Reading a minibinder interface through its edits

The target, a DUF3889 domain-containing protein from Bacillaceae: MKLLRTVPFLLLIGIFYWTIGVQAQIPPYAKWGQVAMKETKERYPNADIIDYHHIGRDTGTSTSTEKFKLWLKEDTREFGLLITITFDKQTEEIIDITSGETTRQQYNRV

The starting binder, 73 residues long: SEEKLEKIIELFKEYQEKFLNYLEEKFPEYKEKYGYSDEKMDEIKAPFAMYFFLKFLEEHLEEFEEKLEEILQ

The predicted pose of the binder on its target:
């Protein structure tokens, strides 16, 4: 029951991956950049994402974090968004996704 | 049935083409509007492809579902 949208969604996800056609080495953080975009679109559905930078990765004992900064335009305001994704190193399961808004000055310092 | 499967495959190909055309429109649009260098475009391509895909879904998912239901009935 309840999985009526799963099949069409999976087919369209297949279209995405088939269409982008990965032919070269992808940086290890590239999939996390896509996760960051998805999270940001969900949280700010009416904002335009107009810039993207990978800040870096911190590797811990059992977890790693990937950090990104995005620049958003929403109606009359523009602002930065710092996104931190924590995941299990072995399984690559997402443990946590946090975000915080920034001014231009704060954005430029990271 | 085999006929339904062929129609589903053709539907999939139709929306793949629609998404490809969407990307071919959006990437040059963003490059020009925000002044991205070719190097920057390479950096943003993977994350922005996801972003554009989600926007594409907002516009086309309902239409896709309706066409799929027509084939299955």

The target site had a largely hydrophobic helical stretch, including L12, I15, F16 and W18, a helical patch bearing Q34, M37 and K41, and a strand from D48 to H53. The binder met it with two helices and their connecting loop. All structures and binding outcomes here came from computational prediction, not from experiment.

Each variant was made from, and compared with, the parent sequence, meaning the best design up to that point. Edits always refer to binder positions.

1. Against the parent sequence, Q to K at position 16, F to L at 19 and L to E at 20 likely tied on binding. In the first helix, K16 kept the packing on target I15 and W18, and L19 still lay against target F16 and T19, adding I15. E20 only grazed target T19. Largely preserved packing may explain the tie, and the parent stayed.

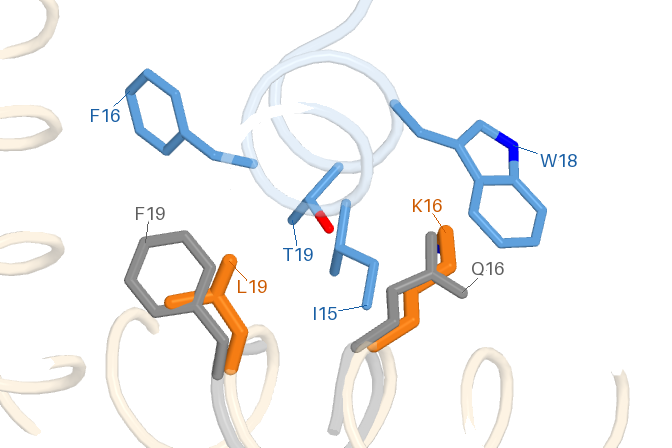
F to L at 19 and Q to K at 16 near target I15, F16, W18 and T19, with old side chains gray, new ones orange and target residues blue. These views use one predicted model apiece and draw its polar contacts as dashes; the description keeps to bonds found in a majority of the models.

2. K to F at position 13, L to Q at 20 and E to D at 24, versus the parent sequence: predicted stronger. K13 had made no lasting contact, whereas F13 packed on target W18, a natural aromatic partner. Position 20 exchanged packing on target T19 for a hydrogen bond to target Q23. Position 24 stayed out of contact. Either new interaction could have helped, and all three edits were carried forward.

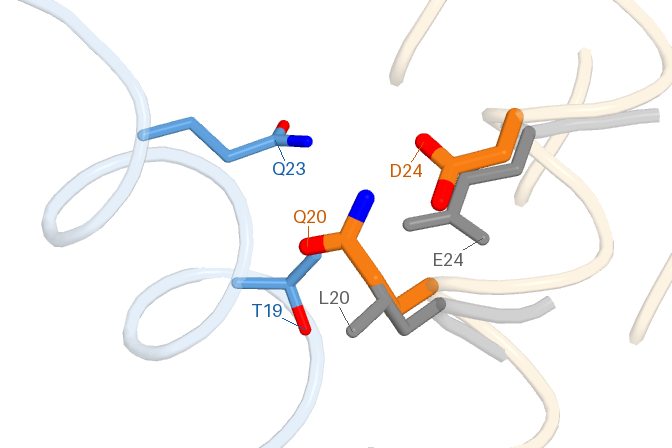
L to Q at 20 and E to D at 24, shown with target T19 and Q23.

3. The variant with A to E at position 46, M to F at 50 and L to V at 57 showed improved predicted binding. In the second helix, E46 hydrogen-bonded to target Q34, as the alanine backbone had. F50 kept target F16 and Q34 and also reached M37, plausibly filling that largely nonpolar space better. V57 still packed on target L12. The three edits were kept together.

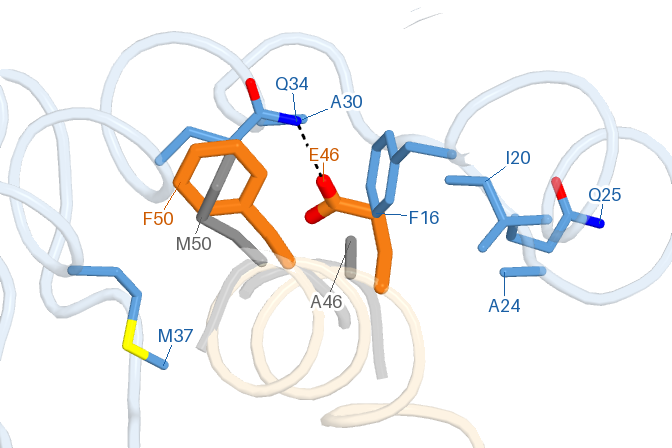
A to E at 46 and M to F at 50 among target F16, I20, Q34 and M37.

4. With E to V at position 46, P to S at 47 and E to D at 58, the binder ended up much weaker in the model. V46 gave up the hydrogen bond to target Q34 and packed on target P27. S47 kept packing on target Y52 and added a hydrogen bond, while D58 preserved the salt bridge to target K41. The lost Q34 bond, or a backbone reshaped without proline, may have contributed.

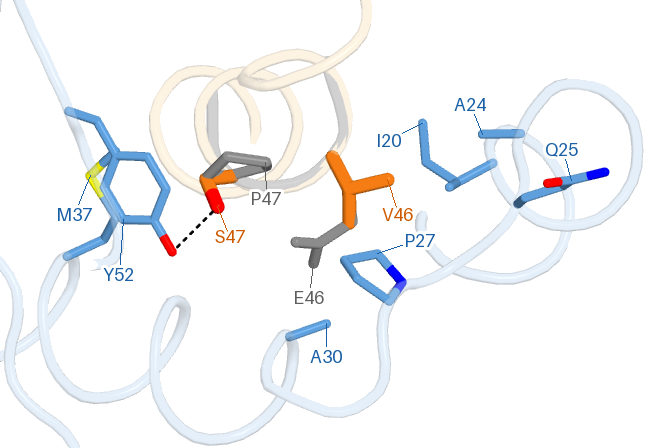
E to V at 46 and P to S at 47 near target P27, M37 and Y52.

5. Against the parent sequence, F to L at position 19 with K to R at 55 likely lost on binding. L19 touched the same target residues as phenylalanine: I15, F16 and T19. R55 hardly reached target K41 or D48, losing lysine's packing on the former and salt bridge to the latter. Since L19 had appeared in a tie, position 55 was the more suspect, though neither edit was isolated.

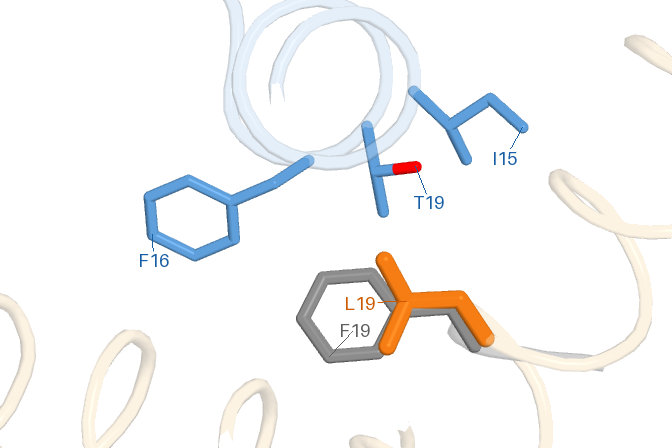
F to L at 19 against target I15, F16 and T19.

6. Y to L at position 34, P to W at 47 and F to M at 50, versus the parent sequence: predicted far weaker. The model could not place this variant reliably. In the parent, Y34 had packed on target I50, P47 on target Y52, and F50 on target F16, Q34 and M37. Tryptophan may have been too bulky for proline's place.

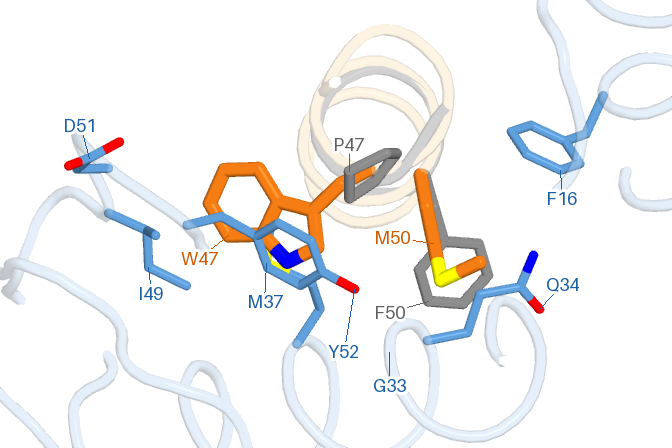
F to M at 50 and P to W at 47, laid onto the parent's pose near target F16, Q34, M37 and Y52.

7. The variant with Y to L at position 15, Q to Y at 20 and E to Y at 46 showed sharply reduced predicted binding. L15 gained packing on target I15. The new tyrosines packed too, Y20 on target T19 and Y46 on target I20 and I26, but the hydrogen bonds to target Q23 and Q34 disappeared. Extra packing apparently could not replace those polar matches.

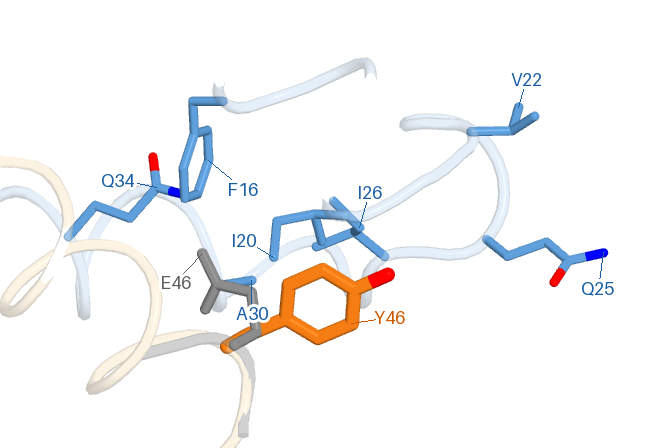
E to Y at 46 among target I20, I26 and Q34.

8. With E to R at position 43 and F to M at 48, the binder ended up stronger in the model. E43 had hydrogen-bonded to target H53. R43 did so too, packed on it, and added a salt bridge to target D51 and a hydrogen bond to the target Y52 backbone. A positive charge seemed well suited to this acidic strand. M48 retained only target I49 from phenylalanine's broad packing, while binder Y30, K33 and Y34 gained polar contacts with target D48. Both edits were carried forward.

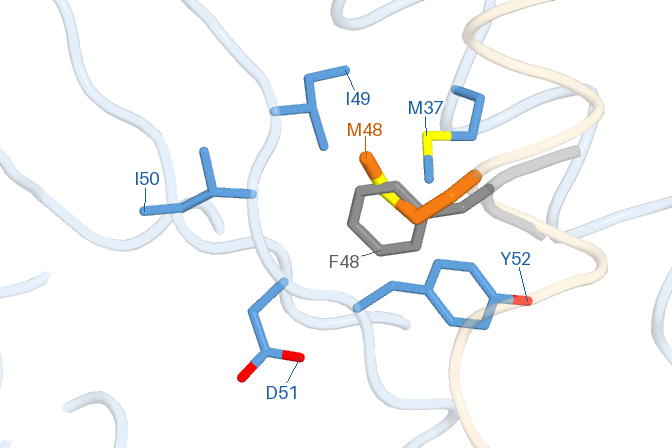
F to M at 48 beside target M37 and I49 through Y52.

9. Against the parent sequence, M to F at position 48 with L to F at 54 likely lost heavily on binding. F48 spread back over target M37, I50 and D51, and F54 kept leucine's partners, target K38 and K41. Yet binder Y30 lost its bond to target D48, and binder Y51 its packing on target K41. The added bulk perhaps disturbed the neighbouring fit.

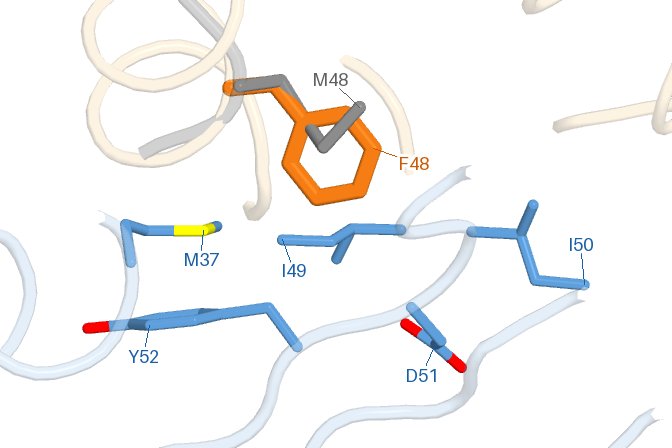
M to F at 48 beside target M37, I49, I50 and D51.

10. F to E at position 13, R to E at 43 and F to M at 50, versus the parent sequence: predicted much weaker. E13 let go of target W18, E43 kept only the bond to target H53, and M50 no longer reached target M37. The polar contacts around target D48 also dissolved. Interactions gained in earlier parents were thus removed together.

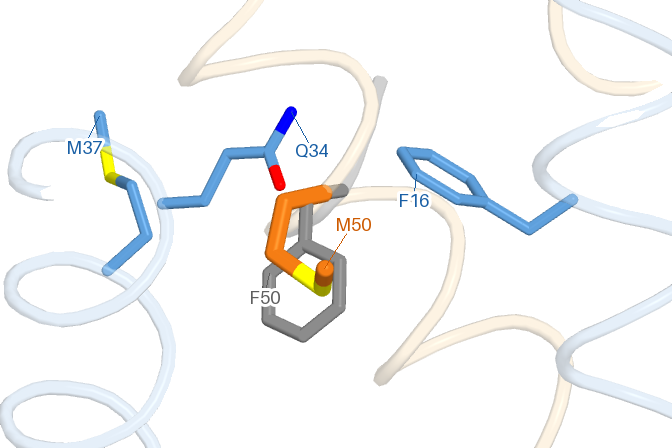
F to M at 50 near target F16, Q34 and M37.

11. The variant with Q to N at position 20, F to Y at 53 and E to Q at 58 showed reduced predicted binding. The shorter N20 lost target Q23, and Q58 turned the salt bridge to target K41 into a hydrogen bond. Y53 kept packing on target L12, I13 and F16 and bonded to the L12 and I13 backbone, apparently without offsetting those losses.

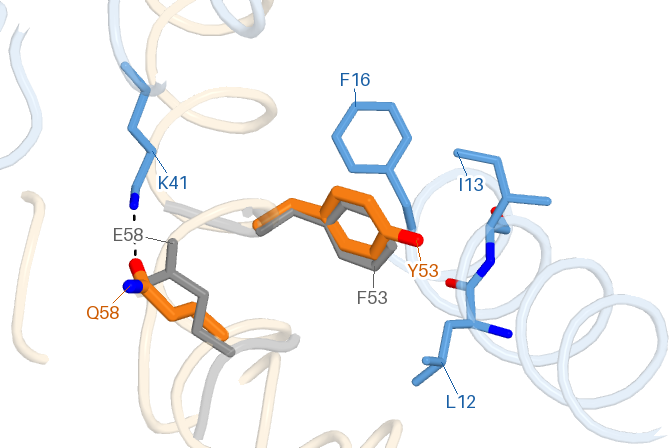
F to Y at 53 and E to Q at 58 with target L12, I13, F16 and K41.

12. With R to M at position 43, Y to E at 51 and F to R at 64, the binder ended up far weaker in the model. No dependable pose emerged. Methionine could not supply arginine's salt bridge. Charges also replaced rings in largely greasy surroundings: Y51 had packed on target M37, K41 and I49, and F64 on target P8, L11 and L12.

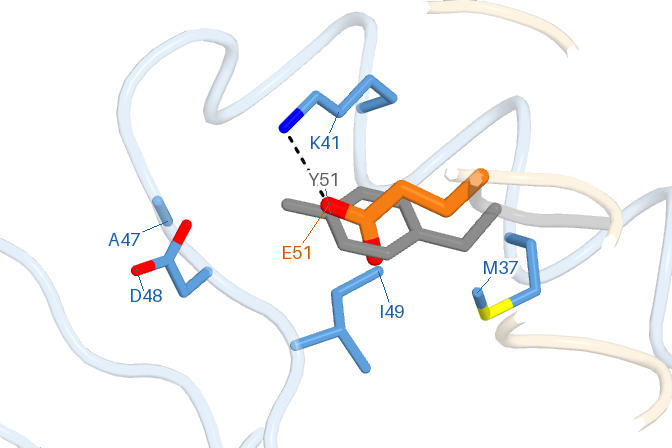
Y to E at 51 near target M37, K41, A47 and I49.

13. Against the parent sequence, A to Q at position 49, F to K at 50 and L to E at 72 likely lost badly on binding. Q49 still packed on target I20, but E72 released target L3. K50 traded target M37 for K38, plausibly a poor exchange that put a positive charge beside another lysine and against target F16.

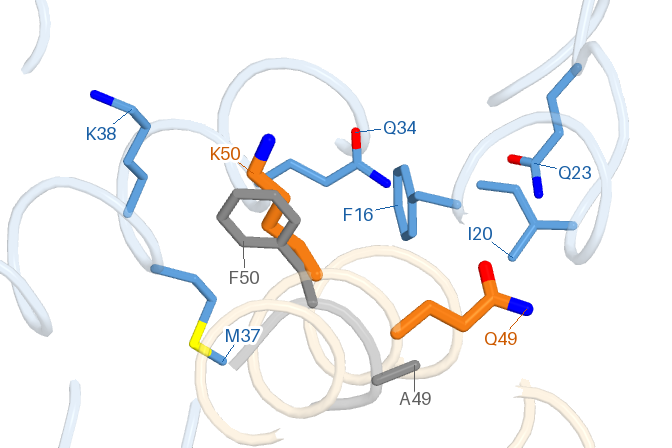
F to K at 50 and A to Q at 49 among target F16, I20, Q34, M37 and K38.

14. F to Y at position 13, Q to E at 20 and F to Y at 53, versus the parent sequence: predicted weaker. Y13 only brushed target W18, and E20 lost the bond to target Q23. Y53 again added bonds to the target L12 and I13 backbone. Both Y53 variants also lost the Q23 bond, so the hydroxyl's own effect remained unclear.

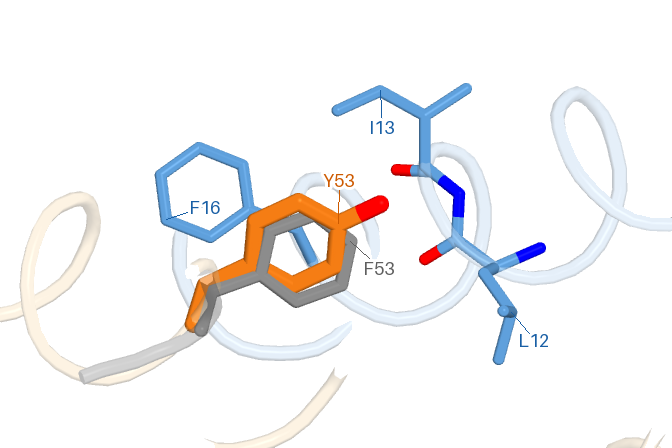
F to Y at 53 against target L12, I13 and F16.

15. The variant with F to I at position 19 and E to K at 58 showed greatly reduced predicted binding. I19 retained target I15, F16 and T19, although binder F13 and Q16 slipped off target W18. K58 replaced the salt bridge to target K41 with a nearby like charge, making repulsion a plausible cause.

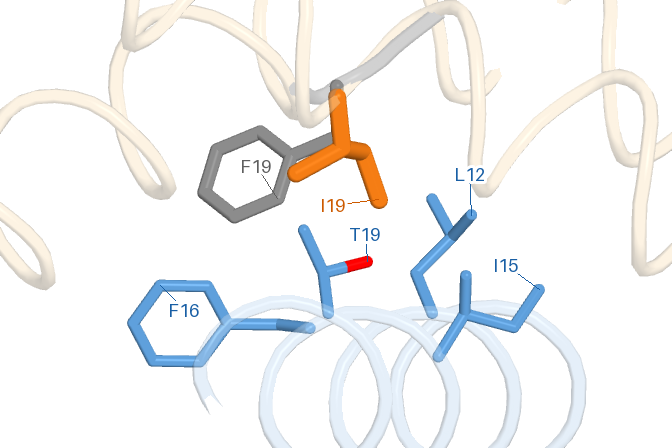
F to I at 19 against target I15, F16 and T19.

16. With F to Q at position 19, R to A at 43 and L to R at 61, the binder ended up much weaker in the model. Q19 bonded to the target F16 backbone but lost packing on target T19. A43 dropped arginine's hold on the strand. Where leucine had scarcely touched, R61 packed on target R5 and F9 and bonded to the R5 backbone, but brought positive charges together.

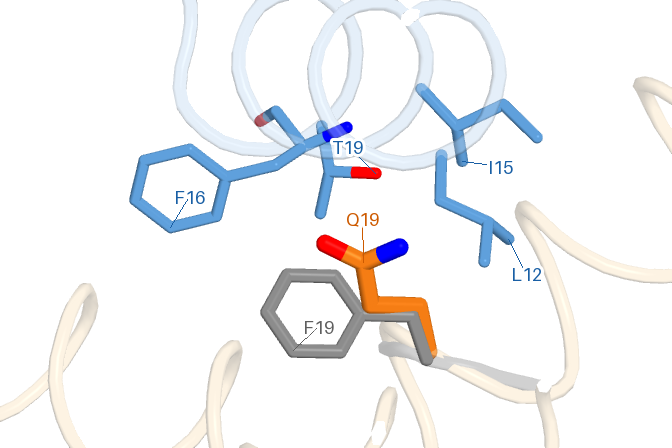
F to Q at 19 near target I15, F16 and T19.

17. Against the parent sequence, K to T at position 33, Y to F at 51 and V to Y at 57 likely lost by a wide margin. T33 gave up the salt bridge to target D48, and binder Y30 and Y34 lost their bonds to it. Lacking a hydroxyl, F51 lost the bonds to the target A47 and I49 backbone. Y57 kept target F9 and L12. Weakened polar anchoring seemed the likeliest explanation.

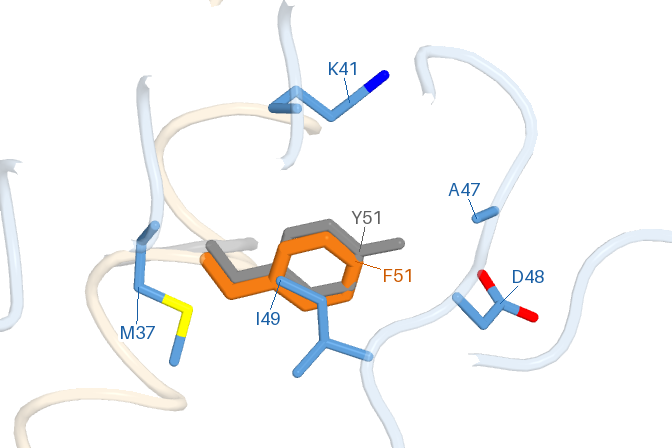
Y to F at 51 near target M37, K41, A47, D48 and I49.

18. Y to L at position 36, R to F at 43 and E to Y at 69, versus the parent sequence: predicted far weaker. The variant's placement was too uncertain to read contacts. In the parent, loop residue Y36 had bonded to the target I50 backbone, R43 had gripped target D51 through H53, and E69 had packed on target L3. Neither L36 nor F43 had a side chain capable of those polar bonds.

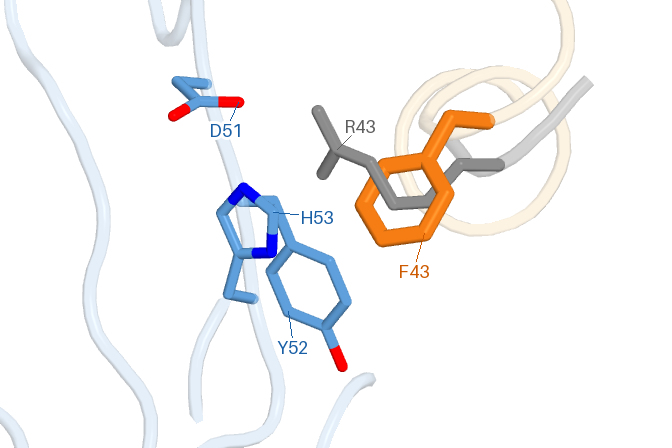
R to F at 43 beside target D51, Y52 and H53.

19. The variant with I to Y at position 44, K to N at 45 and Y to L at 51 showed much poorer predicted binding. The pose shifted. Position 44 went from grazing the target strand to grazing target I20 through V22, and N45 lost target Q23 and A24. L51 packed along the strand without tyrosine's bonds to the target backbone, which may have helped hold the binder in register.

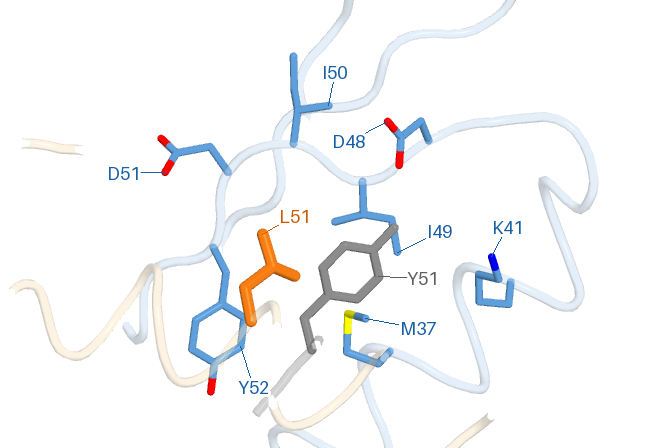
Y to L at 51 among target M37, K41 and D48 through Y52.

The best design was variant 8, which combined the edits of variants 2, 3 and 8. It had a confidently modelled interface and was predicted to bind far better than the start.

Its sequence: SEEKLEKIIELFFEYQEKFQNYLDEKFPEYKEKYGYSDEKMDRIKEPMAFYFFLKFVEEHLEEFEEKLEEILQ

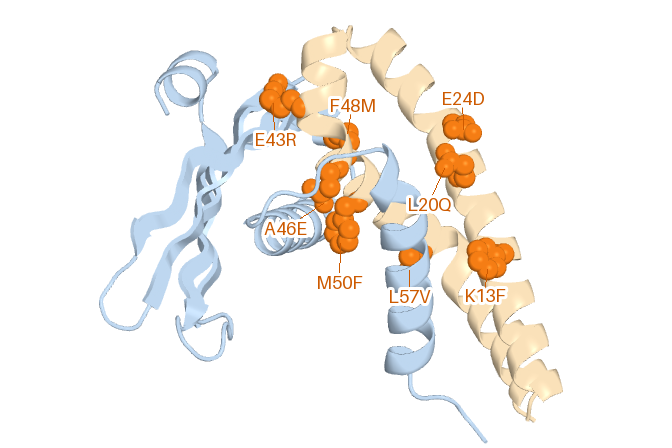
The final complex, with the target pale blue, the binder pale orange and side chains that differ from the start as orange spheres.

Because edits always came in groups, lessons about single positions remained inferences. Along the target's hydrophobic helix, the predictions favored nonpolar packing: binder F12 and F13 on target W18, binder F19 and F53 around target F16, and binder V57, F64, L68 and L72 toward the target's N-terminus. Binder F50 spanned target F16 and M37.

At the target strand, they favored polar anchors: binder R43 for target D51 through H53, binder Y30, K33 and Y34 around target D48, and binder Y36 and Y51 for the backbone, with flexible M48 and compact P47 alongside. Elsewhere they favored binder Q20 for target Q23, binder E46 for target Q34, and an acidic residue at 58 for target K41.

The predictions argued against placing charges on the hydrophobic surfaces, bringing positive side chains up to target R5, K38 or K41, and giving up polar anchors for extra packing.